A tyrosine, set in a helix among lysines and arginines, marks this site on the bacterial CRISPR-associated endoribonuclease Cas2, and an acidic loop follows it. The binder is an antibody Fv. All structures here are predicted, and every outcome comes from scoring their interfaces, not from measurement.

Target: MISENTKSFVVIAYDITDDKRRRKLAKFLEGYGDRVQYSVFEARLNKRQLMYVAGKIKRLIDEEEDSVRIYVLCNSCVEKIKVIGLGEIFELDFVYII

Starting design: VH: EVQLVESGGGLIQPGGSLRLSCAASGLKRLKSEMSWVRQAPGKGLEWVSVIVRSGATYYADSVKGRFTISRDNSKNTLYLQMNSLRAEDTAVYYCARFKQVDESWGQGTLVTVSS VL: DIQMTQSPSSLSASVGDRVTITCQASQDVYDLLNWYQQKPGKAPKLLIYDADNLETGVPSRFSGSGSGTDFTFTISSLQPEDIATYYCQQLFGYPYTFGQGTRLEIK

The predicted pose of the binder on its target:
Amino acid sequence: MISENTKSFVVIAYDITDDKRRRKLAKFLEGYGDRVQYSVFEARLNKRQLMYVAGKIKRLIDEEEDSVRIYVLCNSCVEKIKVIGLGEIFELDFVYII
Amino acid sequence: EVQLVESGGGLIQPGGSLRLSCAASGLKRLKSEMSWVRQAPGKGLEWVSVIVRSGATYYADSVKGRFTISRDNSKNTLYLQMNSLRAEDTAVYYCARFKQVDESWGQGTLVTVSS
Amino acid sequence: DIQMTQSPSSLSASVGDRVTITCQASQDVYDLLNWYQQKPGKAPKLLIYDADNLETGVPSRFSGSGSGTDFTFTISSLQPEDIATYYCQQLFGYPYTFGQGTRLEIK
């Protein structure tokens, strides 16, 4: 049974044509996740947080000029993410400690 | 600037059907989320239905199973098919674009359901 | 569904008065709450979006505050042209429910 409190790994990628709108969107997303590339954020969000974030994105962009893609990944799919070059995957809710 | 104009309202008997249209201008294509909102005479605003970018639809409980929202992107037109109409469906029907940089409302079209 | 409760249902005030209208959501809607003004025979006009943001072209006497479940709309100095019905609307989740409205009159 899926819980409202269950967090999913979320990738938010955007292509915003206006500099002011792009800076506002990035500033907002910094409150919810980490910027992993210039126009890509990673976050852990539950259902209500995802609804809120998606709702705010609609207000922050111009749907005629801009695009945003939100990818919601299962945990097993997160383990298959490959990072080549600089960077790390956004920190998960639990971590192996050795 | 996005402009919305509703049409298709009128007088209809209970049990009848009617299709409302909302013509959008100022958009390349009508792909964004679009809603219908209604207001019975002398009453408050009631959200009726939405069609989102993916084409998914949601309805207020009061109209589920009787109303169908749809759109034709090639004509930049939003539709509301209303079946099995009841007296309580009498209202001014607005189309609206919420949660946009430039929120838009039409001027409304009156639907009267009366014998 | 998220219920929106406005208070008061109607209100009379004098020109120059400070007017306050409240709206309470049955669930946390964050700041996703709008305020509208509606005059007879007209479509609603957006005044405040996302709780406290003034829409372009709206006079600065209008303001909003709050987050979560409790929201306040204020007219700092009532003007004769502010006679209207005012609505709140939550935009967190479908259905995007409205409050029942507050009818504002000038004494």
């Amino acid at each position: 049974m899926i819980s409202e409190n269950t967090k999913s790994f979320v990738v938010i990628a955007y292509d915003i044509t206006d500099d002011k709108r792009r800076r506002k969107l990035a500033k907002f997303l910094e409150g919810y996740g980490d910027r992993v590339q210039y126009s890509v954020f990673e976050a852990r969000l539950n259902k209500r947080q995802l609804m809120y974030v998606a709702g705010k994105i609609k207000r922050l962009i111009d749907e005629e000029e801009d695009s945003v893609r939100i990818y919601v990944l299962c945990n097993s799919c997160v383990e298959k993410i490959k990072v080549i070059g600089l960077g790390e995957i956004f920190e998960l809710d639990f971590v192996y400690i050795i | 600037e996005v402009q919305l104009v509703e049409s298709g309202g009128g007088l209809i008997q209970p049990g009848g059907s009617l299709r409302l249209s909302c013509a959008a201008s100022g958009l390349k294509r009508l792909k964004s989320e679009m809603s219908w909102v209604r207001q019975a005479p002398g009453k408050g605003l009631e959200w009726v239905s939405v069609i989102v970018r993916s084409g998914a639809t949601y309805y207020a409980d009061s109209v589920k199973g009787r109303f169908t929202i749809s759109r034709d992107n090639s004509k930049n037109t939003l539709y509301l098919q209303m079946n099995s109409l009841r007296a309580e469906d009498t209202a001014v029907y607005y189309c609206a674009r919420f949660k946009q940089v430039d929120e838009s409302w039409g001027q409304g079209t009156l639907v009267t359901v009366s014998s | 569904d998220i219920q929106m409760t406005q208070s008061p249902s109607s209100l009379s005030a004098s020109v120059g008065d400070r007017v306050t209208i409240t709206c309470q959501a049955s669930q946390d809607v964050y700041d996703l709450l709008n305020w509208y003004q509606q005059k007879p025979g007209k479509a609603p006009k957006l005044l405040i979006y996302d709780a406290d943001n003034l829409e372009t072209g709206v006079p600065s006497r209008f303001s909003g505050s709050g987050s979560g479940t409790d929201f306040t709309f204020t007219i700092s100095s009532l003007q004769p042209e502010d006679i209207a019905t005012y609505y709140c609307q939550q935009l967190f989740g479908y259905p995007y429910t409205f409050g029942q409205g507050t009818r504002l009159e000038i004494k």

Numbering is sequential along each chain. Binder residues carry VH or VL, and all others belong to Cas2. At the start, VL Y30, D31, L32 and F92 surround Y52, while VL D31 and D50 form salt bridges with K56. VH reaches K58, R59 and the acidic D62, E63 and E64. Each candidate is made from and compared with the best so far, called the working design.

## Candidate 1

What do VH V101T and VL L32F do together?

They are predicted to weaken binding greatly. VL F32 keeps leucine's contacts with Y52 and K56 and adds G55 and R59, while VH T101 leaves D62. R48 gains a salt bridge but loses hydrogen bonds and its packing with VL F92, so the larger ring may unsettle its neighbours.

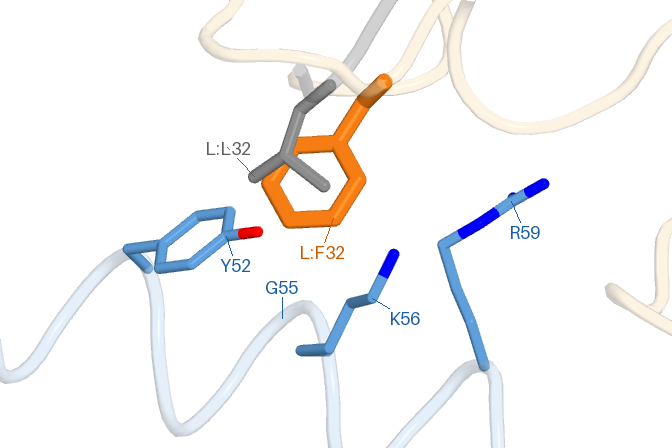
VL L32F beside Y52, G55, K56 and R59, with the old side chain gray, the new orange and target residues blue. These views use one predicted model apiece and draw its polar contacts as dashes; only those that persist from model to model count as bonds in the text.

## Candidate 2

How does VH K31I, in CDR-H1, fare?

It gives a better predicted binder and becomes the working design. Lysine has no steady contact here, despite the nearby acids. Isoleucine packs against E63 and E64 and makes a backbone hydrogen bond to E64, suggesting that fit matters more than opposite charge at this position.

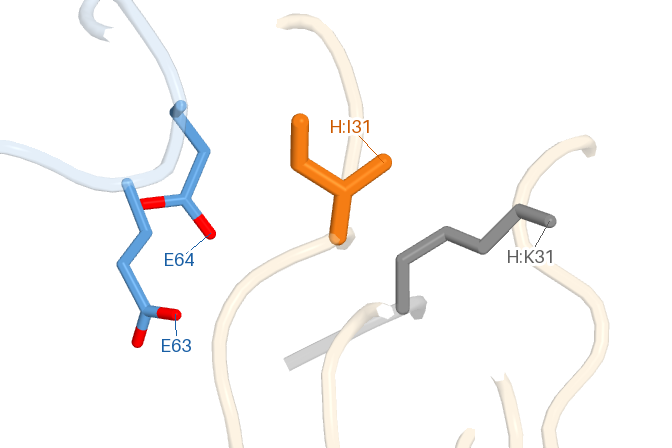
VH K31I with target E63 and E64.

## Candidate 3

What follows from combining VH I31V, V52D and K99R with VL Y96F?

The result is superior by the score, and all four substitutions carry forward. The contacts do not explain why. VH V31 loses isoleucine's hold on the acidic loop, VH R99 lies against K58 despite their like charges, and neither VH D52 nor VL F96 steadily touches Cas2.

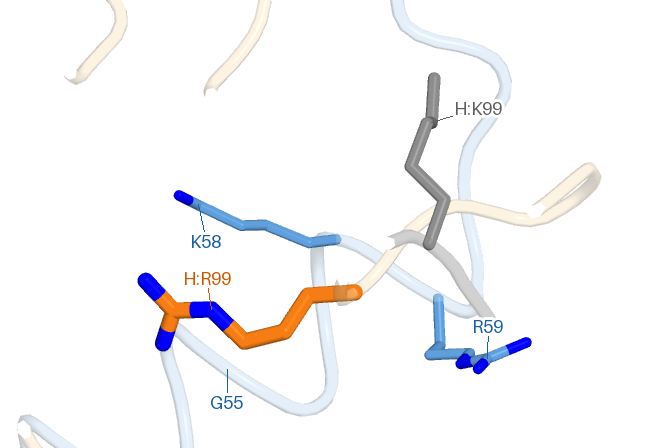
VH K99R near target G55, K58 and R59, with the old binder laid onto the new pose.

## Candidate 4

How do VH E103W and VL Y30F compare with the working design?

They score about level and are not kept. Tryptophan gives up the CDR-H3 salt bridge to R59, and VH Q100 loses its backbone hydrogen bond there. New contacts may compensate: VL F30 reaches R48 as well as Y52, and CDR-H1 engages E64.

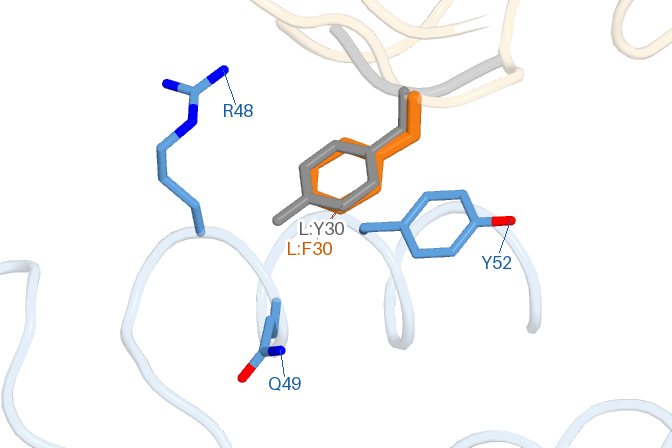
VL Y30F with target R48, Q49 and Y52.

## Candidate 5

What does VL Y30R do in CDR-L1?

It is predicted to weaken binding. Arginine still rests against Y52 and adds a hydrogen bond to target Y32. Even so, a flexible cation may suit this spot less than a ring does, especially with R48 nearby.

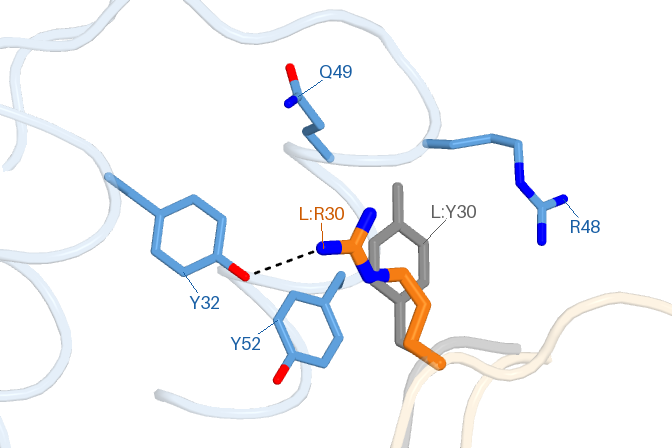
VL Y30R with target Y32, R48, Q49 and Y52.

## Candidate 6

What happens with VH S32L and VL Y30P?

The pair makes a far poorer predicted binder. VH L32 packs against E63, which serine only grazes, and VL P30 still meets Y52, so the contacts offer little explanation. Proline may distort CDR-L1, but neither substitution is tested alone.

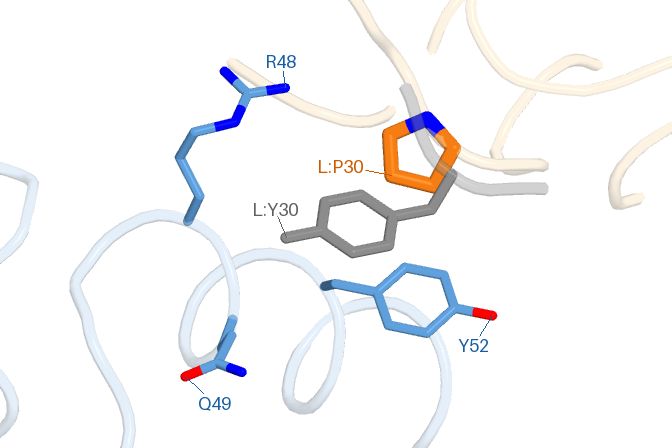
VL Y30P with target R48, Q49 and Y52.

## Candidate 7

How does VL Y30F fare on its own?

Predicted binding is essentially unchanged, and tyrosine stays. Phenylalanine keeps the packing against Y52 and also touches R48. The two side chains differ only by a hydroxyl, which therefore seems dispensable.

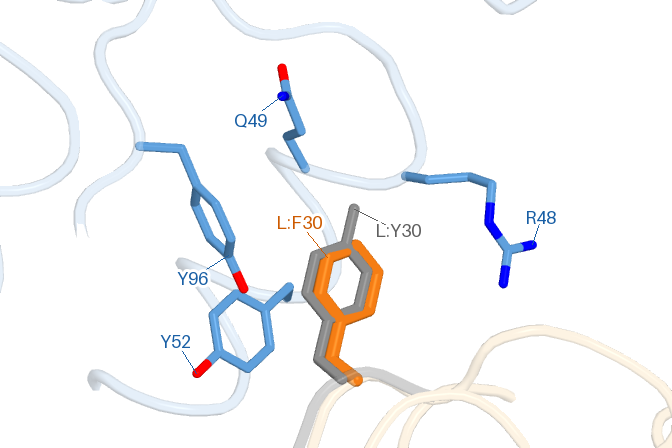
VL Y30F with target R48, Q49, Y52 and Y96.

## Candidate 8

What does VL Y30E do at the same position?

It is predicted to weaken binding sharply, and the Fv can no longer be placed reliably on Cas2. Although the surrounding helix is basic, a carboxylate probably cannot replace the broad ring surface that tyrosine lays against Y52.

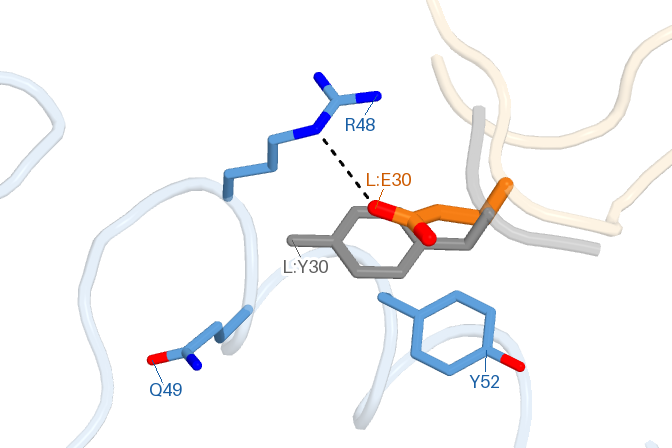
VL Y30E with target R48, Q49 and Y52.

## Candidate 9

What comes of pairing VL L32K with VL F92W?

The candidate is far inferior by the score and docks differently. Both positions leave Y52: VL K32 hydrogen-bonds to the R59 backbone, while VL W92 also abandons R48 and M51 for F28, K56, R59 and L60. Added charge and bulk plausibly break up the hydrophobic cluster around Y52.

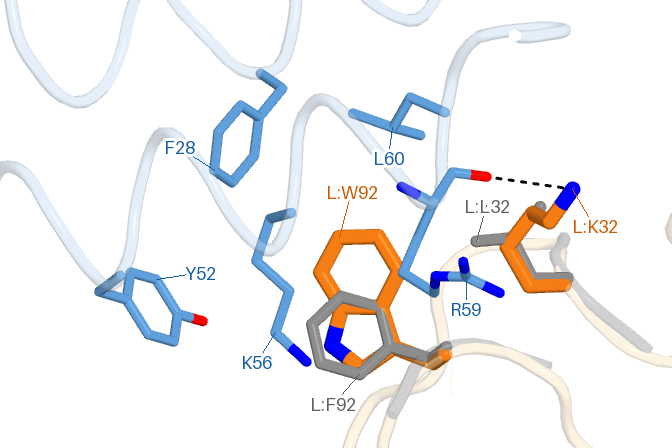
VL F92W and L32K near target F28, Y52, K56, R59 and L60, with the old binder laid onto the new pose.

## Candidate 10

How do VH L27V, R99K and Q100R fare alongside VL F92W?

They make a much poorer predicted binder, with no dependable pose. In the working design, VH Q100 hydrogen-bonds to R59 and E63, and VH L27 packs against E64. Arginine beside R59 could be repelled, and tryptophan could crowd Y52, but these effects cannot be separated.

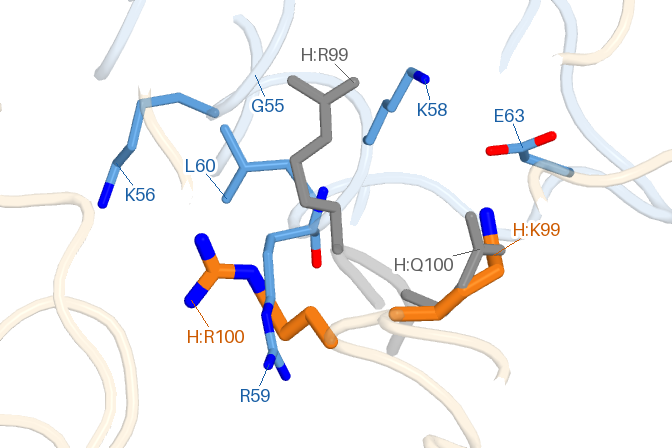
VH Q100R and R99K near target K58, R59 and E63, with the variant laid onto the earlier pose.

## Candidate 11

What is the effect of VH R99Y with VL D28G, D50F and F92K?

Predicted binding falls steeply, and the docking becomes uncertain. The replaced residues supply, respectively, packing with K58, a backbone hydrogen bond to R48, a salt bridge to K56 and a ring against R48, M51 and Y52. Any of these could matter.

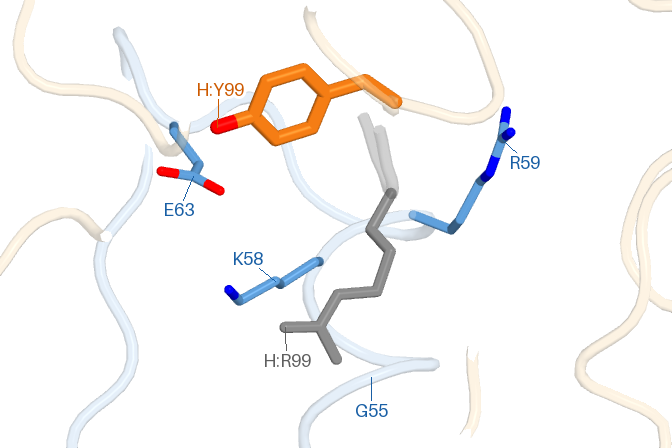
VH R99Y near target G55, K58, R59 and E63, with the variant laid onto the earlier pose.

## Candidate 12

Where do VH V101Y and VL L32M leave the design?

It scores about the same, so neither is adopted. VL M32 preserves nonpolar packing with Y52 and K56 and adds G55, while VH Y101 reaches R21 and hydrogen-bonds to K24. The pose shifts, and gains at E64 may offset losses at K58 and R59.

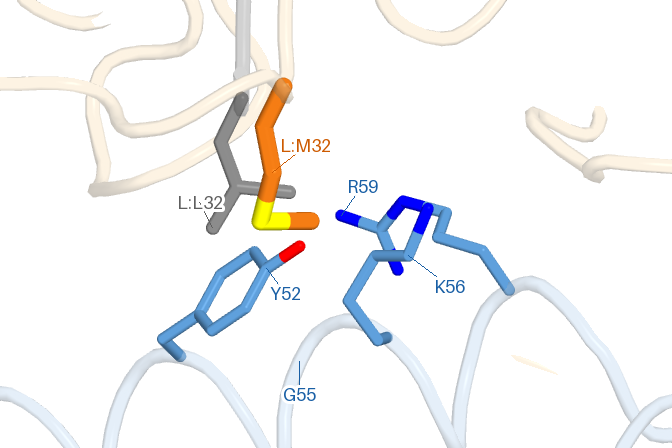
VL L32M with target Y52, G55, K56 and R59.

## Candidate 13

What happens when VH R99N joins VL D28N, L32I and F92T?

The combination is far inferior by the score and yields no trustworthy pose. VL L32 and F92 both flank Y52 in the working design, and β-branched replacements may fit poorly there, though the two asparagines could also contribute.

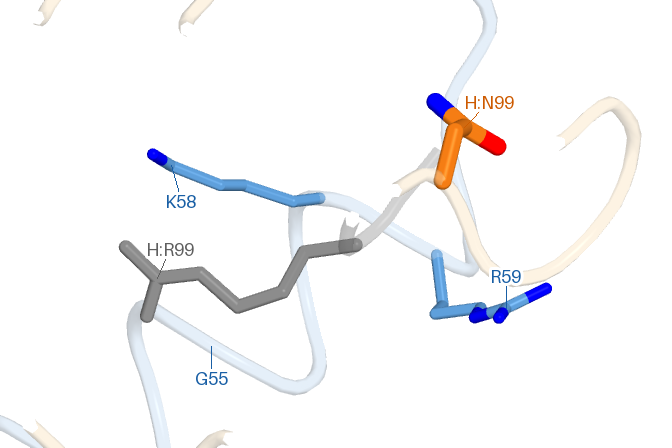
VH R99N near target G55, K58 and R59, with the variant laid onto the earlier pose.

## Candidate 14

How do the CDR-H1 substitutions VH S32R and E33P fare?

They are predicted to weaken binding greatly. VH R32 packs against E63, but VH P33 only brushes it and removes an acid near K58. VH Q100 also trades its backbone hydrogen bond with R59 for contacts at K58. Altered charge or loop shape could be responsible.

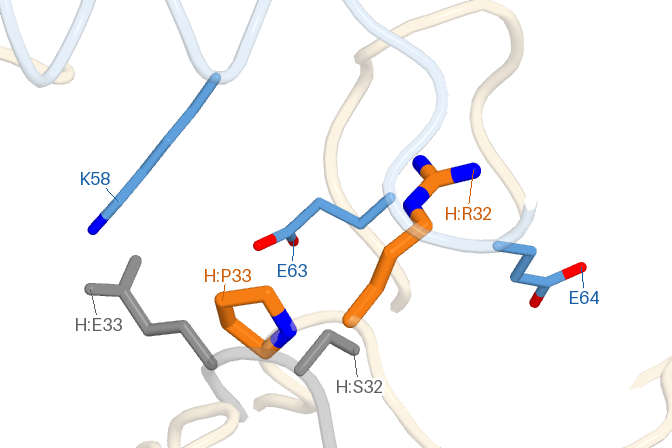
VH S32R and E33P with target K58, E63 and E64.

## Candidate 15

What do VH V31I and Q100D do together?

They are predicted to strengthen binding, and both enter the working design. VH I31 regains its hold on E63 and E64, and VH S32 adds hydrogen bonds to E64. VH D100 gives up glutamine's bond to E63 but packs against R59 and bonds with it backbone to backbone, while VH E103 loses its salt bridge there. Isoleucine's contacts echo candidate 2, though either substitution may account for the gain.

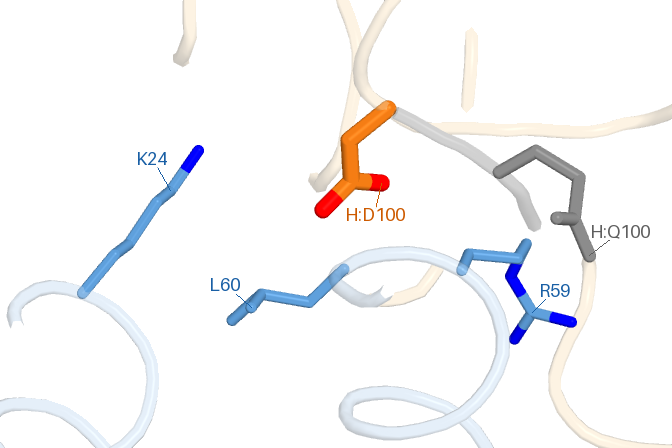
VH Q100D near target K24, R59 and L60, with the old binder laid onto the new pose.

## Candidate 16

How does VL Y30F behave in this new background?

The score holds roughly steady, and tyrosine remains. Phenylalanine again touches R48 as well as Y52, while VL L32 loses its packing with K56. Either ring appears to serve.

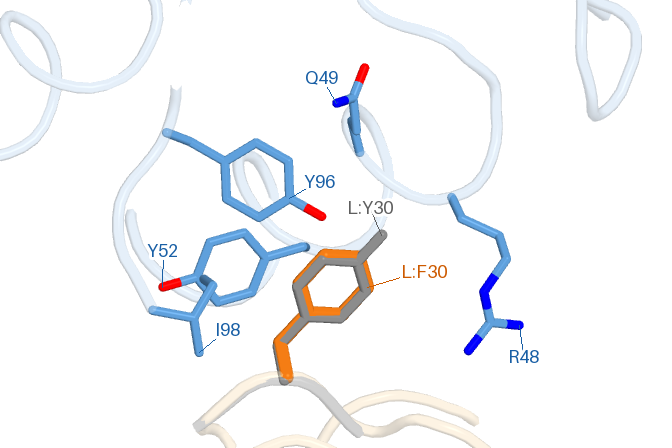
VL Y30F with target R48, Q49, Y52, Y96 and I98.

## Candidate 17

What does VH R97K do at the base of CDR-H3?

It gives a poorer predicted binder. Arginine forms salt bridges with both D62 and E64, whereas lysine only just reaches E64. Since the charge is unchanged, the reach and breadth of the guanidinium group probably make the difference.

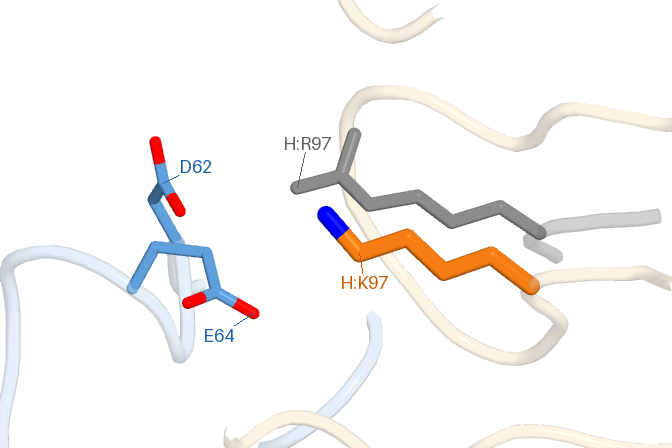
VH R97K with target D62 and E64.

## Candidate 18

What results from VL Y30F, D50Y, L91Y and Y94K?

The set is far inferior by the score. VL Y50 still touches K56 but cannot form aspartate's salt bridge, VL Y91 loses leucine's backbone hydrogen bond to R59, and VL K94 brings positive charge close to K58. VL Y30F is neutral alone, so the cause likely lies among those three.

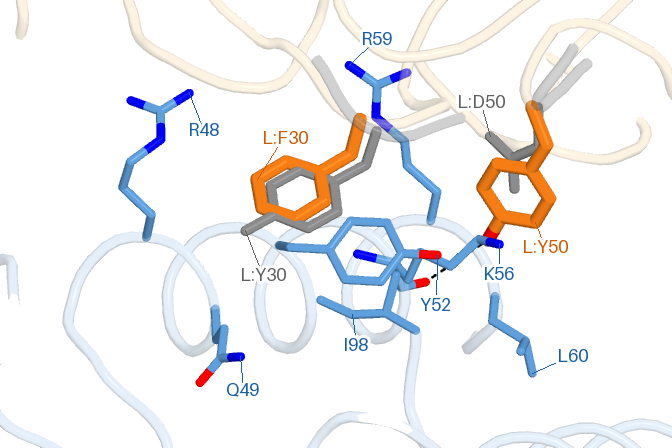
VL Y30F and D50Y with target R48, Y52, K56 and R59.

## The final design

Candidate 15 is the best overall and a far better predicted binder than the start. It carries VH K31I, V52D, K99R and Q100D with VL Y96F, and its interface is modelled with confidence.

Final design: VH: EVQLVESGGGLIQPGGSLRLSCAASGLKRLISEMSWVRQAPGKGLEWVSVIDRSGATYYADSVKGRFTISRDNSKNTLYLQMNSLRAEDTAVYYCARFRDVDESWGQGTLVTVSS VL: DIQMTQSPSSLSASVGDRVTITCQASQDVYDLLNWYQQKPGKAPKLLIYDADNLETGVPSRFSGSGSGTDFTFTISSLQPEDIATYYCQQLFGYPFTFGQGTRLEIK

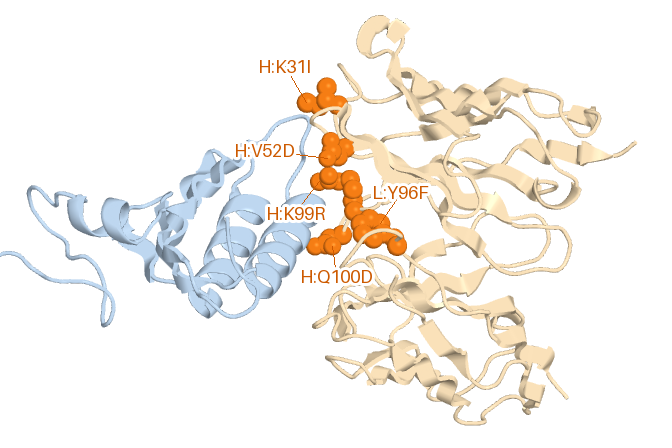
The final complex, with Cas2 pale blue, the binder pale orange and side chains that differ from the start as orange spheres.

## What Cas2 wants from a binder

Around Y52, the predictions favor a hydrophobic cluster: tyrosine or phenylalanine at VL 30, leucine or perhaps methionine at VL 32, and phenylalanine at VL 92. Along the basic helix they favor acids, with VL D31 and D50 at K56, VH E33 at K58 and VH D100 beside R59, which also hydrogen-bonds to the VL L91 backbone. At the acidic loop they favor VH I31 for packing, VH S32 for hydrogen bonds and VH R97 to bridge D62 and E64.

Single substitutions argue against arginine or glutamate at VL 30 and lysine at VH 31 or 97. Combined substitutions argue, less certainly, against proline at VL 30 or VH 33, bulk at VH 32, phenylalanine or lysine at VL 32, and replacing VL D50 or F92.